# Fitting a minibinder to a bacterial hydrolase

How can a small helical protein cover greasy side chains while accommodating the charges and backbone polar groups beside them? This site on L-2-amino-thiazoline-4-carboxylic acid hydrolase, from Bacillota, poses that problem.

Target sequence: MKYRGIYWTLFAPMIKKSIAKRFDRKLADRSIRQGKEEYRRLLSRADDLGPGNPMAANAYFAYAFAAAWLGSGKKISPDEMAHVMIDVLTSPLLRTLFGMIDLNKSPKKWYRSMKKYETWYRKRGKEYPVNWVVHFNEGLHRDGSYYYFSRCPICEFCEREGIGELMPALCATDEVMLRLQHGRLHREHTISNGDGICDYGIVGDKVTDEK

Starting binder, 76 residues: SDDNLTKDQQEEQEKEAIKILIASAKEMAKVAAAGKNNEKSKLRFFRSAVRKVKAKTSSLVANQISSAVKALFGLN

This is the structural model for those sequences.
């Protein structure tokens, strides 16, 4: 993947603050110093997802966190790193940015975003075959967004790099981000858990699943 | 506004861009507390922030942050 410094520059200070609070400043300093080099290394090895790809930012996000985790020398467990990622996602900046979306008012937002990705992939997927493969549960999108992936380039890369143990923590961020958008995620399957798909049922958080 | 930035210059422009986004997020939070906040209003504040970034940074940095925001935060 092309190097994009903006993701590291955005996330590293917040990651450092979280690690310093939860552990100590020495581990935080090491994690960010070594993590900057790990971020560059991961991007140099990751497959190019293609220009104009609406989903490429998700990989940069994941690899910035994975890089900081590697920079810690894995002294931070995957579960502990999940808490660090939650701290970052719930920071004042990111809480405000995610809160710009209200999935009660725009329940089909992520269905439409995945349709934009599908259009891009139909045009560019032959050049950039290592990518998400999305499928839609057509007929269900009245009150939410319902789709699944049969391929995830983040999971494939992390498994190839021997860091697949972090994938559950990375996948768990979806629920946090959607909750910040006033949404609720129903997901029963992940590729990282060996289920062959990642399924998404996304509704506004005012929608109840109970009687 | 060009691709000839050093690593240090590019990083400094990235930091400047992030400061502008943080300032916009703080201003938007004040408007929301005043009860005038809606999705269209939030998008207008953020688009204004992106324009400020474009005025103060290279096209490379400005395009990267615009793309990141659109993809990560669902802002078109």
């Amino acid at each position: 993947m092309k190097y994009r410094g903006i993701y590291w520059t955005l996330f590293a200070p917040m990651i450092k603050k979280s690690i310093a609070k939860r552990f100590d400043r020495k581990l935080a300093d090491r994690s960010i110093r070594q993590g900057k080099e790990e971020y560059r290394r991961l991007l140099s090895r990751a497959d190019d997802l293609g220009p104009g790809n609406p989903m490429a930012a998700n990989a940069y996000f994941a690899y910035a966190f994975a890089a900081a985790w590697l920079g810690s020398g894995k002294k931070i467990s995957p579960d502990e790193m999940a808490h660090v990622m939650i701290d970052v996602l719930t920071s004042p900046l990111l809480r405000t940015l995610f809160g710009m979306i209200d999935l009660n008012k725009s329940p089909k937002k992520w269905y439409r975003s995945m349709k934009k990705y599908e259009t891009w992939y139909r045009k560019r997927g032959k050049e950039y075959p290592v990518n998400w493969v999305v499928h839609f549960n057509e007929g269900l999108h009245r009150d939410g967004s319902y789709y699944y992936f049969s391929r995830c380039p983040i999971c494939e890369f992390c498994e190839r790099e021997g860091i697949g143990e972090l994938m559950p923590a990375l996948c768990a961020t979806d629920e946090v981000m959607l909750r910040l958008q006033h949404g609720r995620l129903h997901r029963e399957h992940t590729i990282s858990n060996g289920d062959g798909i990642c399924d998404y049922g996304i509704v506004g958080d005012k929608v109840t699943d109970e009687k | 506004s060009d691709d000839n930035l050093t690593k240090d210059q590019q990083e400094e422009q990235e930091k400047e861009a992030i400061k502008i986004l943080i300032a916009s997020a703080k201003e938007m939070a004040k408007v929301a507390a005043a009860g005038k906040n809606n999705e269209k209003s939030k998008l207008r504040f953020f688009r204004s922030a992106v324009r400020k970034v474009k005025a103060k940074t290279s096209s490379l940095v400005a395009n990267q942050i615009s793309s990141a925001v659109k993809a990560l935060f669902g802002l078109n």

All structures and binding changes here come from a computational model, and none is measured. Each step mutates the parent, the best binder so far.

## Glu11Asp

What does shortening this acid in helix 1 do? It is predicted to be harmless. Aspartate still forms the salt bridge to target Lys36, although binder Leu75 loses target Met100. The parent stays.

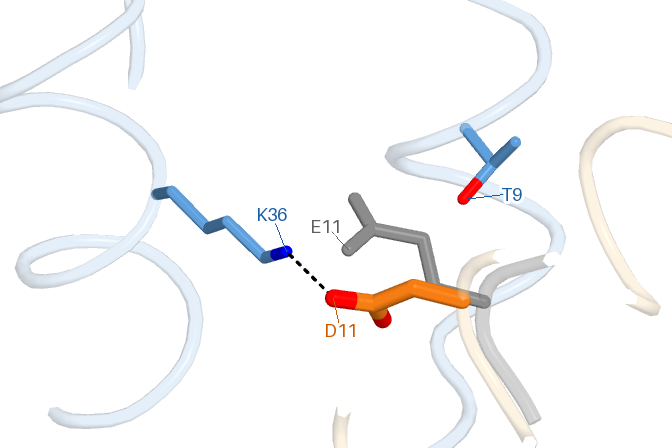
Glu11Asp beside target Thr9 and Lys36, with the old side chain gray, the new one orange and target residues blue. Here and below, any dashes link polar atoms that lie close in one sampled model; some don't hold up in repeat predictions, and the text doesn't count them.

## Asn76Val

Does a hydrophobic residue suit the binder's tail? The score hardly moves, so the parent remains. Asparagine only grazes target Lys116 and valine finds no lasting partner, suggesting little is at stake.

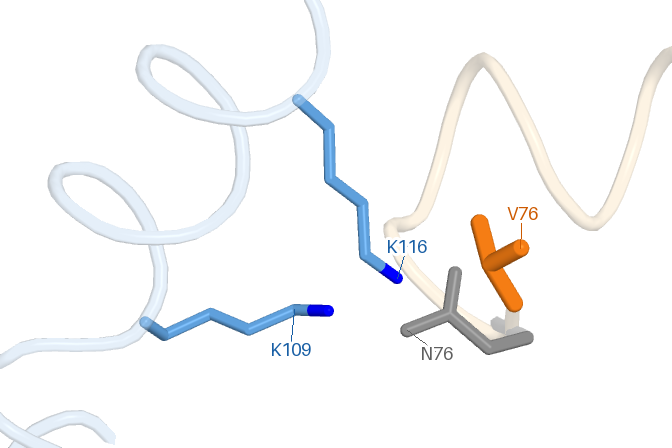
Asn76Val with target Lys109 and Lys116.

## Glu39Asn

What if helix 2 gives up a negative charge? Predicted binding is about the same, and the mutation is set aside. Both side chains merely brush target Met100, so the charge probably contributes little.

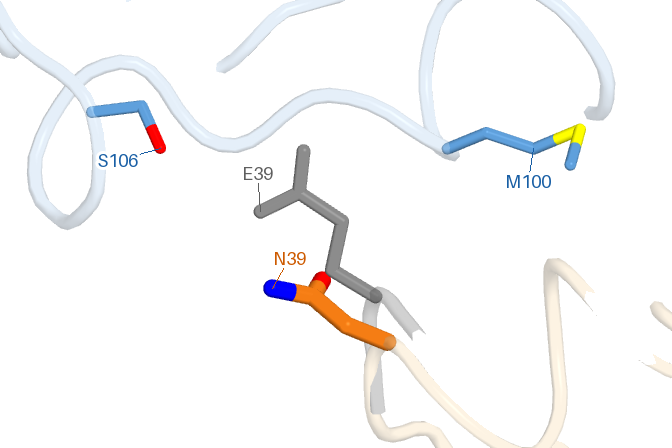
Glu39Asn with target Met100 and Ser106.

## Asn76Ile

How does isoleucine fare at the tail? It is predicted to be harmless but is not kept. Like valine, it lacks a stable target contact. The binder shifts, bringing its Leu21 against target Leu93 while its Met28 leaves target Thr96, among other trades that may cancel out.

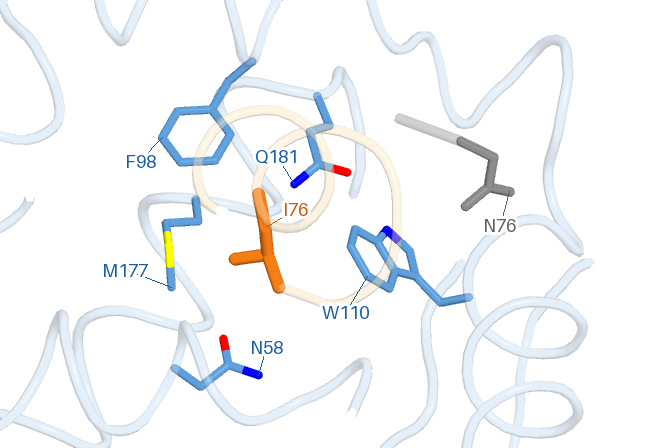
Asn76Ile near target Phe98, Trp110 and Gln181, with the old binder overlaid on the new pose.

## Ala71Leu and Leu72Phe

What comes of enlarging these neighbors in helix 3? The pair is level by the score, leaving the parent in place. Leu71 rests on target Ala57, which alanine only skimmed. In a shifted pose, position 72 exchanges target Tyr7, Ala57 and Phe61 for Phe11, Leu94, Leu97 and Phe98. Binder Phe73 loses target Leu94 and Phe98, so the added bulk seems mostly to redistribute packing.

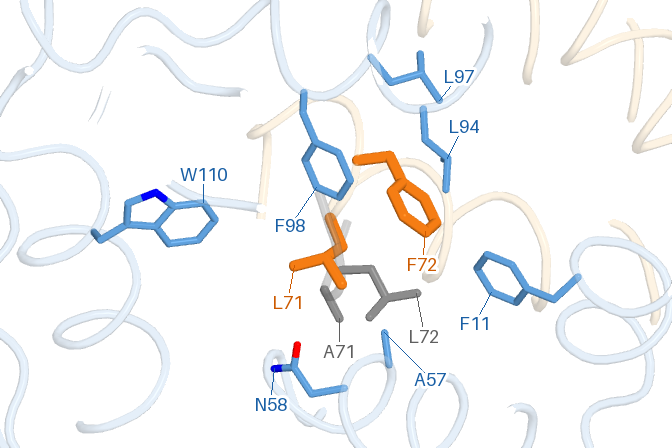
Ala71Leu and Leu72Phe near target Phe11, Ala57, Leu94 and Phe98, with the old binder overlaid on the new pose.

## Ile18Gly and Ile65Tyr

What happens with glycine in helix 1 and tyrosine in helix 3? Together they are predicted to diminish binding, and both are dropped. Ile18 lies against target Ile6, Thr9 and Leu10, and Ile65 also meets Ile6, whereas their replacements scarcely reach Ile6. Lost hydrophobic packing is a likely cause, and glycine can loosen a helix, but neither mutation is tested alone.

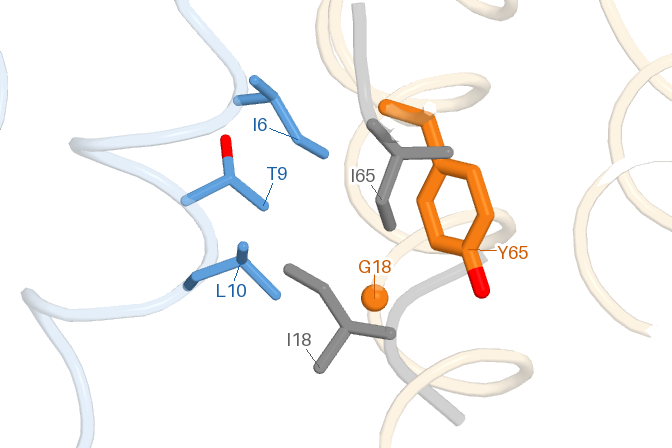
Ile18Gly and Ile65Tyr with target Ile6, Thr9 and Leu10.

## Lys7Asp and Ile22Phe

Do a charge reversal and an aromatic ring in helix 1 matter? Their predicted effect is neutral, and the parent stands. Asp7 turns a like-charge encounter with target Arg40 into a salt bridge, while Phe22 meets target Leu93 as isoleucine did. Water may compete with the new ion pair, though the contacts alone do not explain the tie.

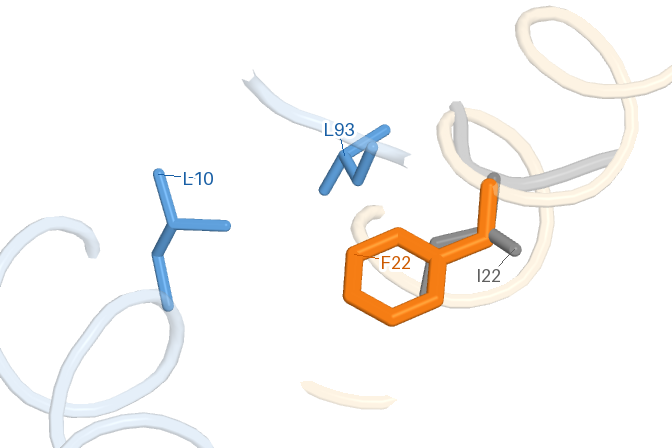
Ile22Phe with target Leu10 and Leu93.

## Ile18Asn and Leu72Thr

How do polar replacements in helices 1 and 3 perform? They are far inferior by the score and are discarded. In the parent, Ile18 covers target Ile6, Thr9 and Leu10, and Leu72 covers target Tyr7, Ala57 and Phe61. Polar groups plausibly suit these largely greasy patches poorly, but the mutant cannot be placed reliably, so its contacts are unknown.

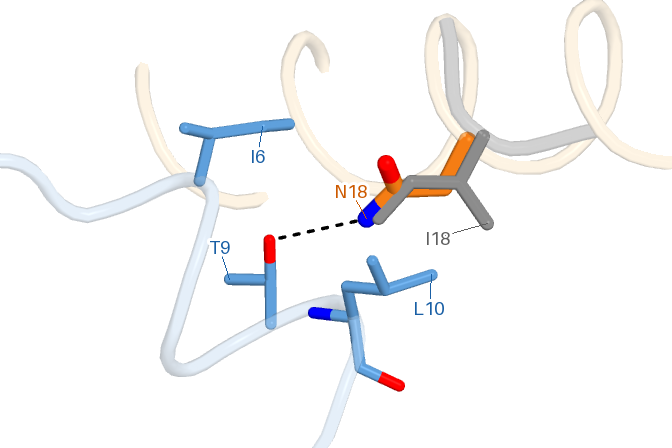
Ile18Asn with target Ile6, Thr9 and Leu10.

## Ala32Met

What does a longer side chain do at this spot in helix 1? It is predicted to boost binding greatly, and the mutant becomes the parent. Alanine has no consistent partner, but methionine reaches target Gly99 and Met100. Its flexible, nonpolar chain probably covers surface that alanine is too short to use.

Binder Asn37 also gains contact with target Met100 and takes over from binder Lys42 in hydrogen bonding to the target's Gly99 backbone. Binder Leu72 loses target Tyr7 and Ala57.

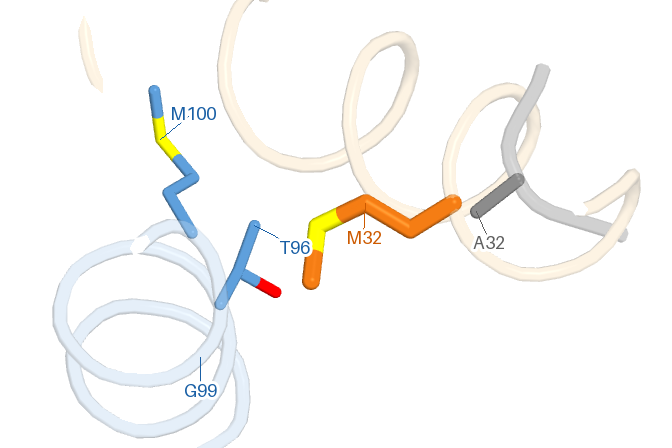
Ala32Met with target Thr96, Gly99 and Met100.

## Glu11Asp with Met32 present

Does the shorter helix 1 acid behave differently in this parent? Again it is predicted to be harmless and is not adopted. Either acid pairs with target Lys36, so length appears unimportant here.

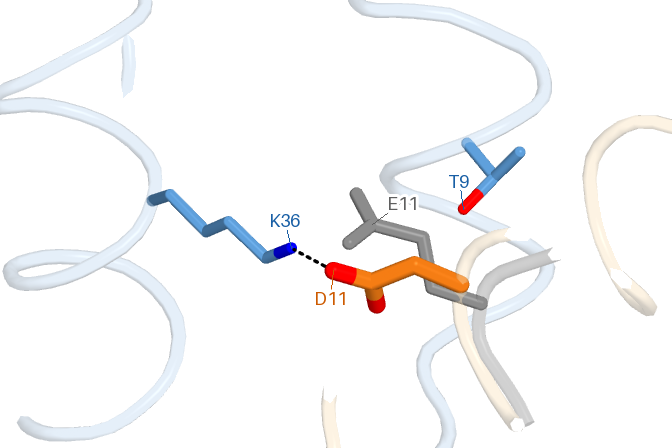
Glu11Asp with target Thr9 and Lys36.

## Lys15Ile

What if this helix 1 lysine turns hydrophobic? The variant roughly ties by the score, and lysine stays. Both residues make only glancing contact with target Thr9, presumably leaving isoleucine little to bury.

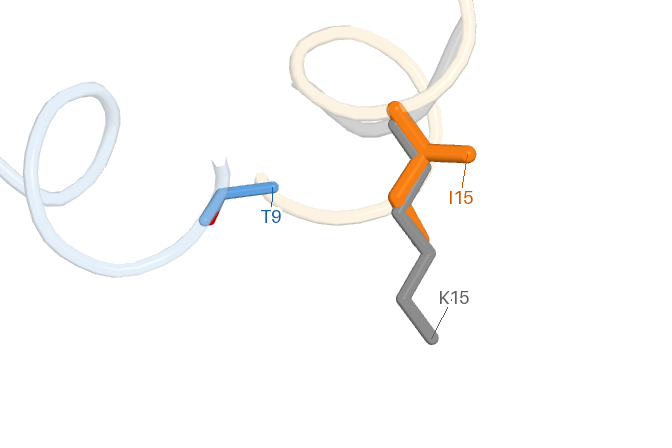
Lys15Ile beside target Thr9.

## Ile18Ser and Leu72Gly

What follows from shrinking these side chains in helices 1 and 3? The combination is predicted to be harmful and is rejected. Ser18 retains target Leu10 but gives up Ile6 and Thr9, while Gly72 loses leucine's hold on target Phe61 and Leu94. New contacts from binder Lys15 and Gln64 apparently cannot offset the missing nonpolar bulk.

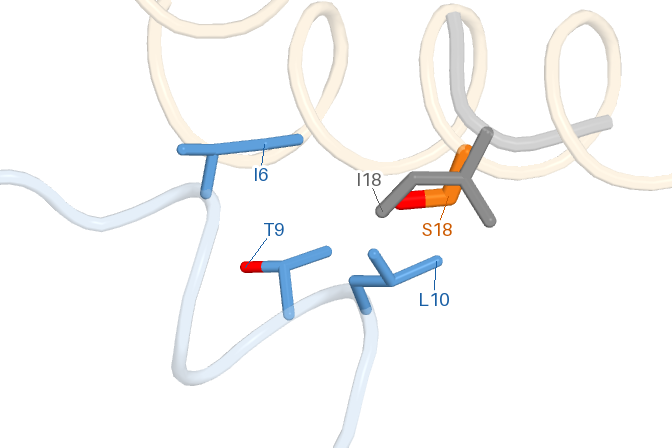
Ile18Ser with target Ile6, Thr9 and Leu10.

## Ala68Met and Leu72Ile

How does helix 3 respond to one longer side chain and one with different branching? The result is superior by the score, and both mutations enter the parent. Where Ala68 meets only target Tyr7, Met68 spans Ile6, Tyr7, Leu10 and Phe61. Ile72 keeps target Phe61 and trades Leu94 for Leu97 and Phe98. Binder Gln64 also gains a hydrogen bond to the target's Ile6 backbone. Fuller hydrophobic coverage likely explains the gain, which belongs to the pair.

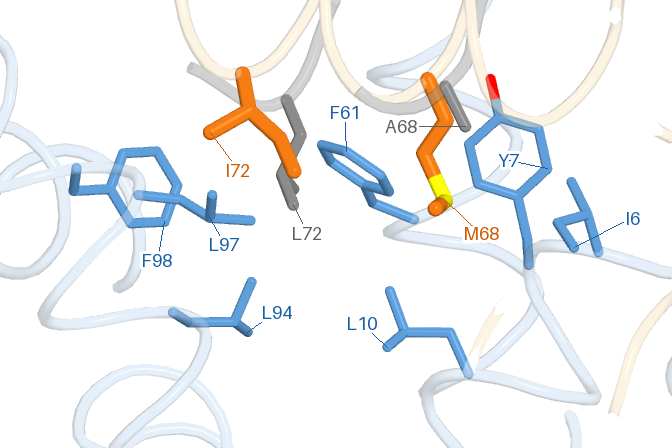
Ala68Met and Leu72Ile among target Ile6, Tyr7, Leu10, Phe61, Leu97 and Phe98.

## Ala25Tyr and Asn76Ile

What about tyrosine in helix 1 with isoleucine at the tail? This step is predicted to diminish binding sharply, so the parent is retained. Tyr25 adds target Pro92 and Leu93 to alanine's contact with Thr96. Ile76 lies against target Lys116 but forfeits the packing and backbone hydrogen bond that Asn76 makes with target Pro54 in this parent. That loss or crowding by tyrosine could be responsible, but the contacts do not settle it.

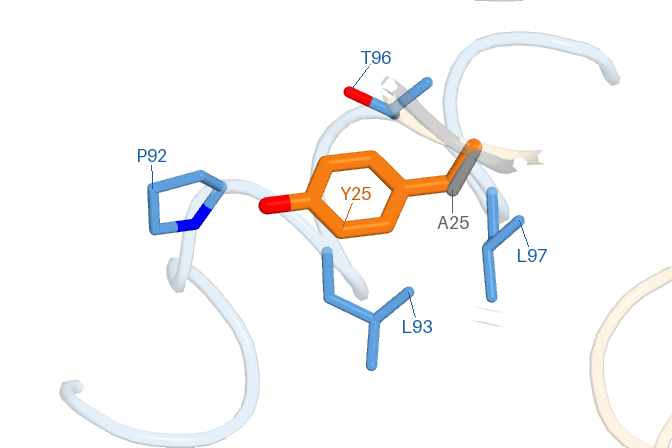
Ala25Tyr with target Pro92, Leu93, Thr96 and Leu97.

## Met28Leu

Does a branched side chain change matters here in helix 1? It is predicted to be harmless, and methionine stays. Leucine keeps target Met100 and adds Thr96. Binder Asn37 and Lys42 lose hydrogen bonds to the target's Met100 backbone, perhaps offsetting the extra packing.

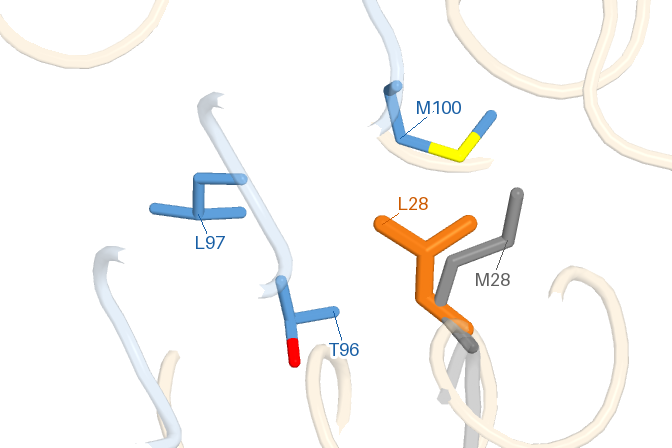
Met28Leu with target Thr96, Leu97 and Met100.

## Glu14Ser and Phe73Ile

What do smaller residues do at these sites in helices 1 and 3? Together they are predicted to be helpful, and both join the parent. Ser14 still sits against target Ile6 and Thr9, without glutamate's Gly5 contact or hydrogen bond to Thr9. Ile73 keeps target Leu97 and Met100, but its backbone no longer bonds to target Lys109.

These local losses do not explain the gain. It may arise nearby, where binder Asp8 now forms salt bridges with target Lys36 and Arg40, and binder Lys7 settles against target Tyr3, its charge no longer crowding that of Arg40.

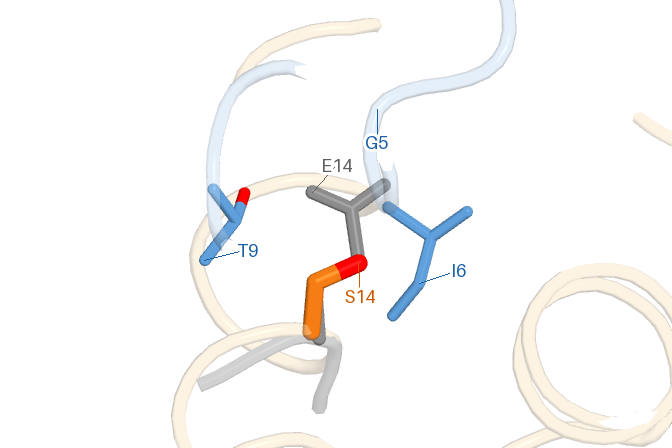
Glu14Ser with target Gly5, Ile6 and Thr9.

## Glu11Asp and Asn37His

What results from pairing the shorter helix 1 acid with a loop histidine? Predicted binding is essentially unchanged, so neither is kept. Asp11 holds target Tyr3 and Arg40 but loses Lys36. His37 only skirts target Gly99 and Met100, giving up asparagine's hydrogen bonds to Gly99 and Lys105. Compensation may come from binder Met32 reaching target Thr96 and binder Lys42 bonding to the target's Met100 backbone.

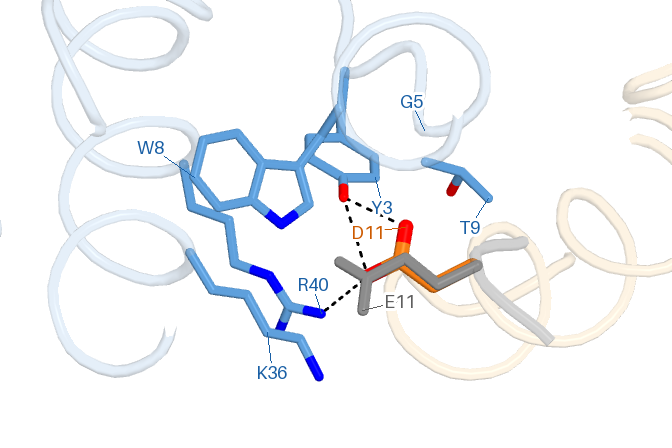
Glu11Asp with target Tyr3, Lys36 and Arg40.

## The resulting design

The best design carries Glu14Ser, Ala32Met, Ala68Met, Leu72Ile and Phe73Ile. It is far superior to the start by the score, and its interface is predicted with confidence.

Final sequence: SDDNLTKDQQEEQSKEAIKILIASAKEMAKVMAAGKNNEKSKLRFFRSAVRKVKAKTSSLVANQISSMVKAIIGLN

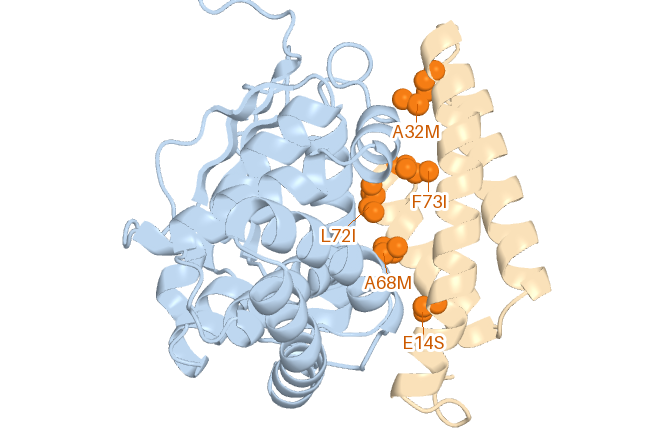
The final complex, with the target pale blue, the binder pale orange and side chains that differ from the start as orange spheres.

## What does this target want from a binder?

The predictions favor broad nonpolar coverage. Binder Ile18, Ile65 and Met68 cover the target patch around Ile6, while binder Ile72 and Ile73 together meet target Phe61, Leu97, Phe98 and Met100. A long, flexible side chain at binder position 32, reaching target Gly99 and Met100, has the clearest individual support.

Around that core, the favored binder places acids at positions 8 and 11 opposite target Lys36 and Arg40, a small serine at 14, and Asn37 and Gln64 where they can hydrogen bond to target backbone. The swaps at binder positions 15 and 39 matter little.

The predictions argue against small or polar residues at binder positions 18 and 72, and against combining Tyr25 with Ile76. All these warnings come from paired mutations, so each position's share remains uncertain.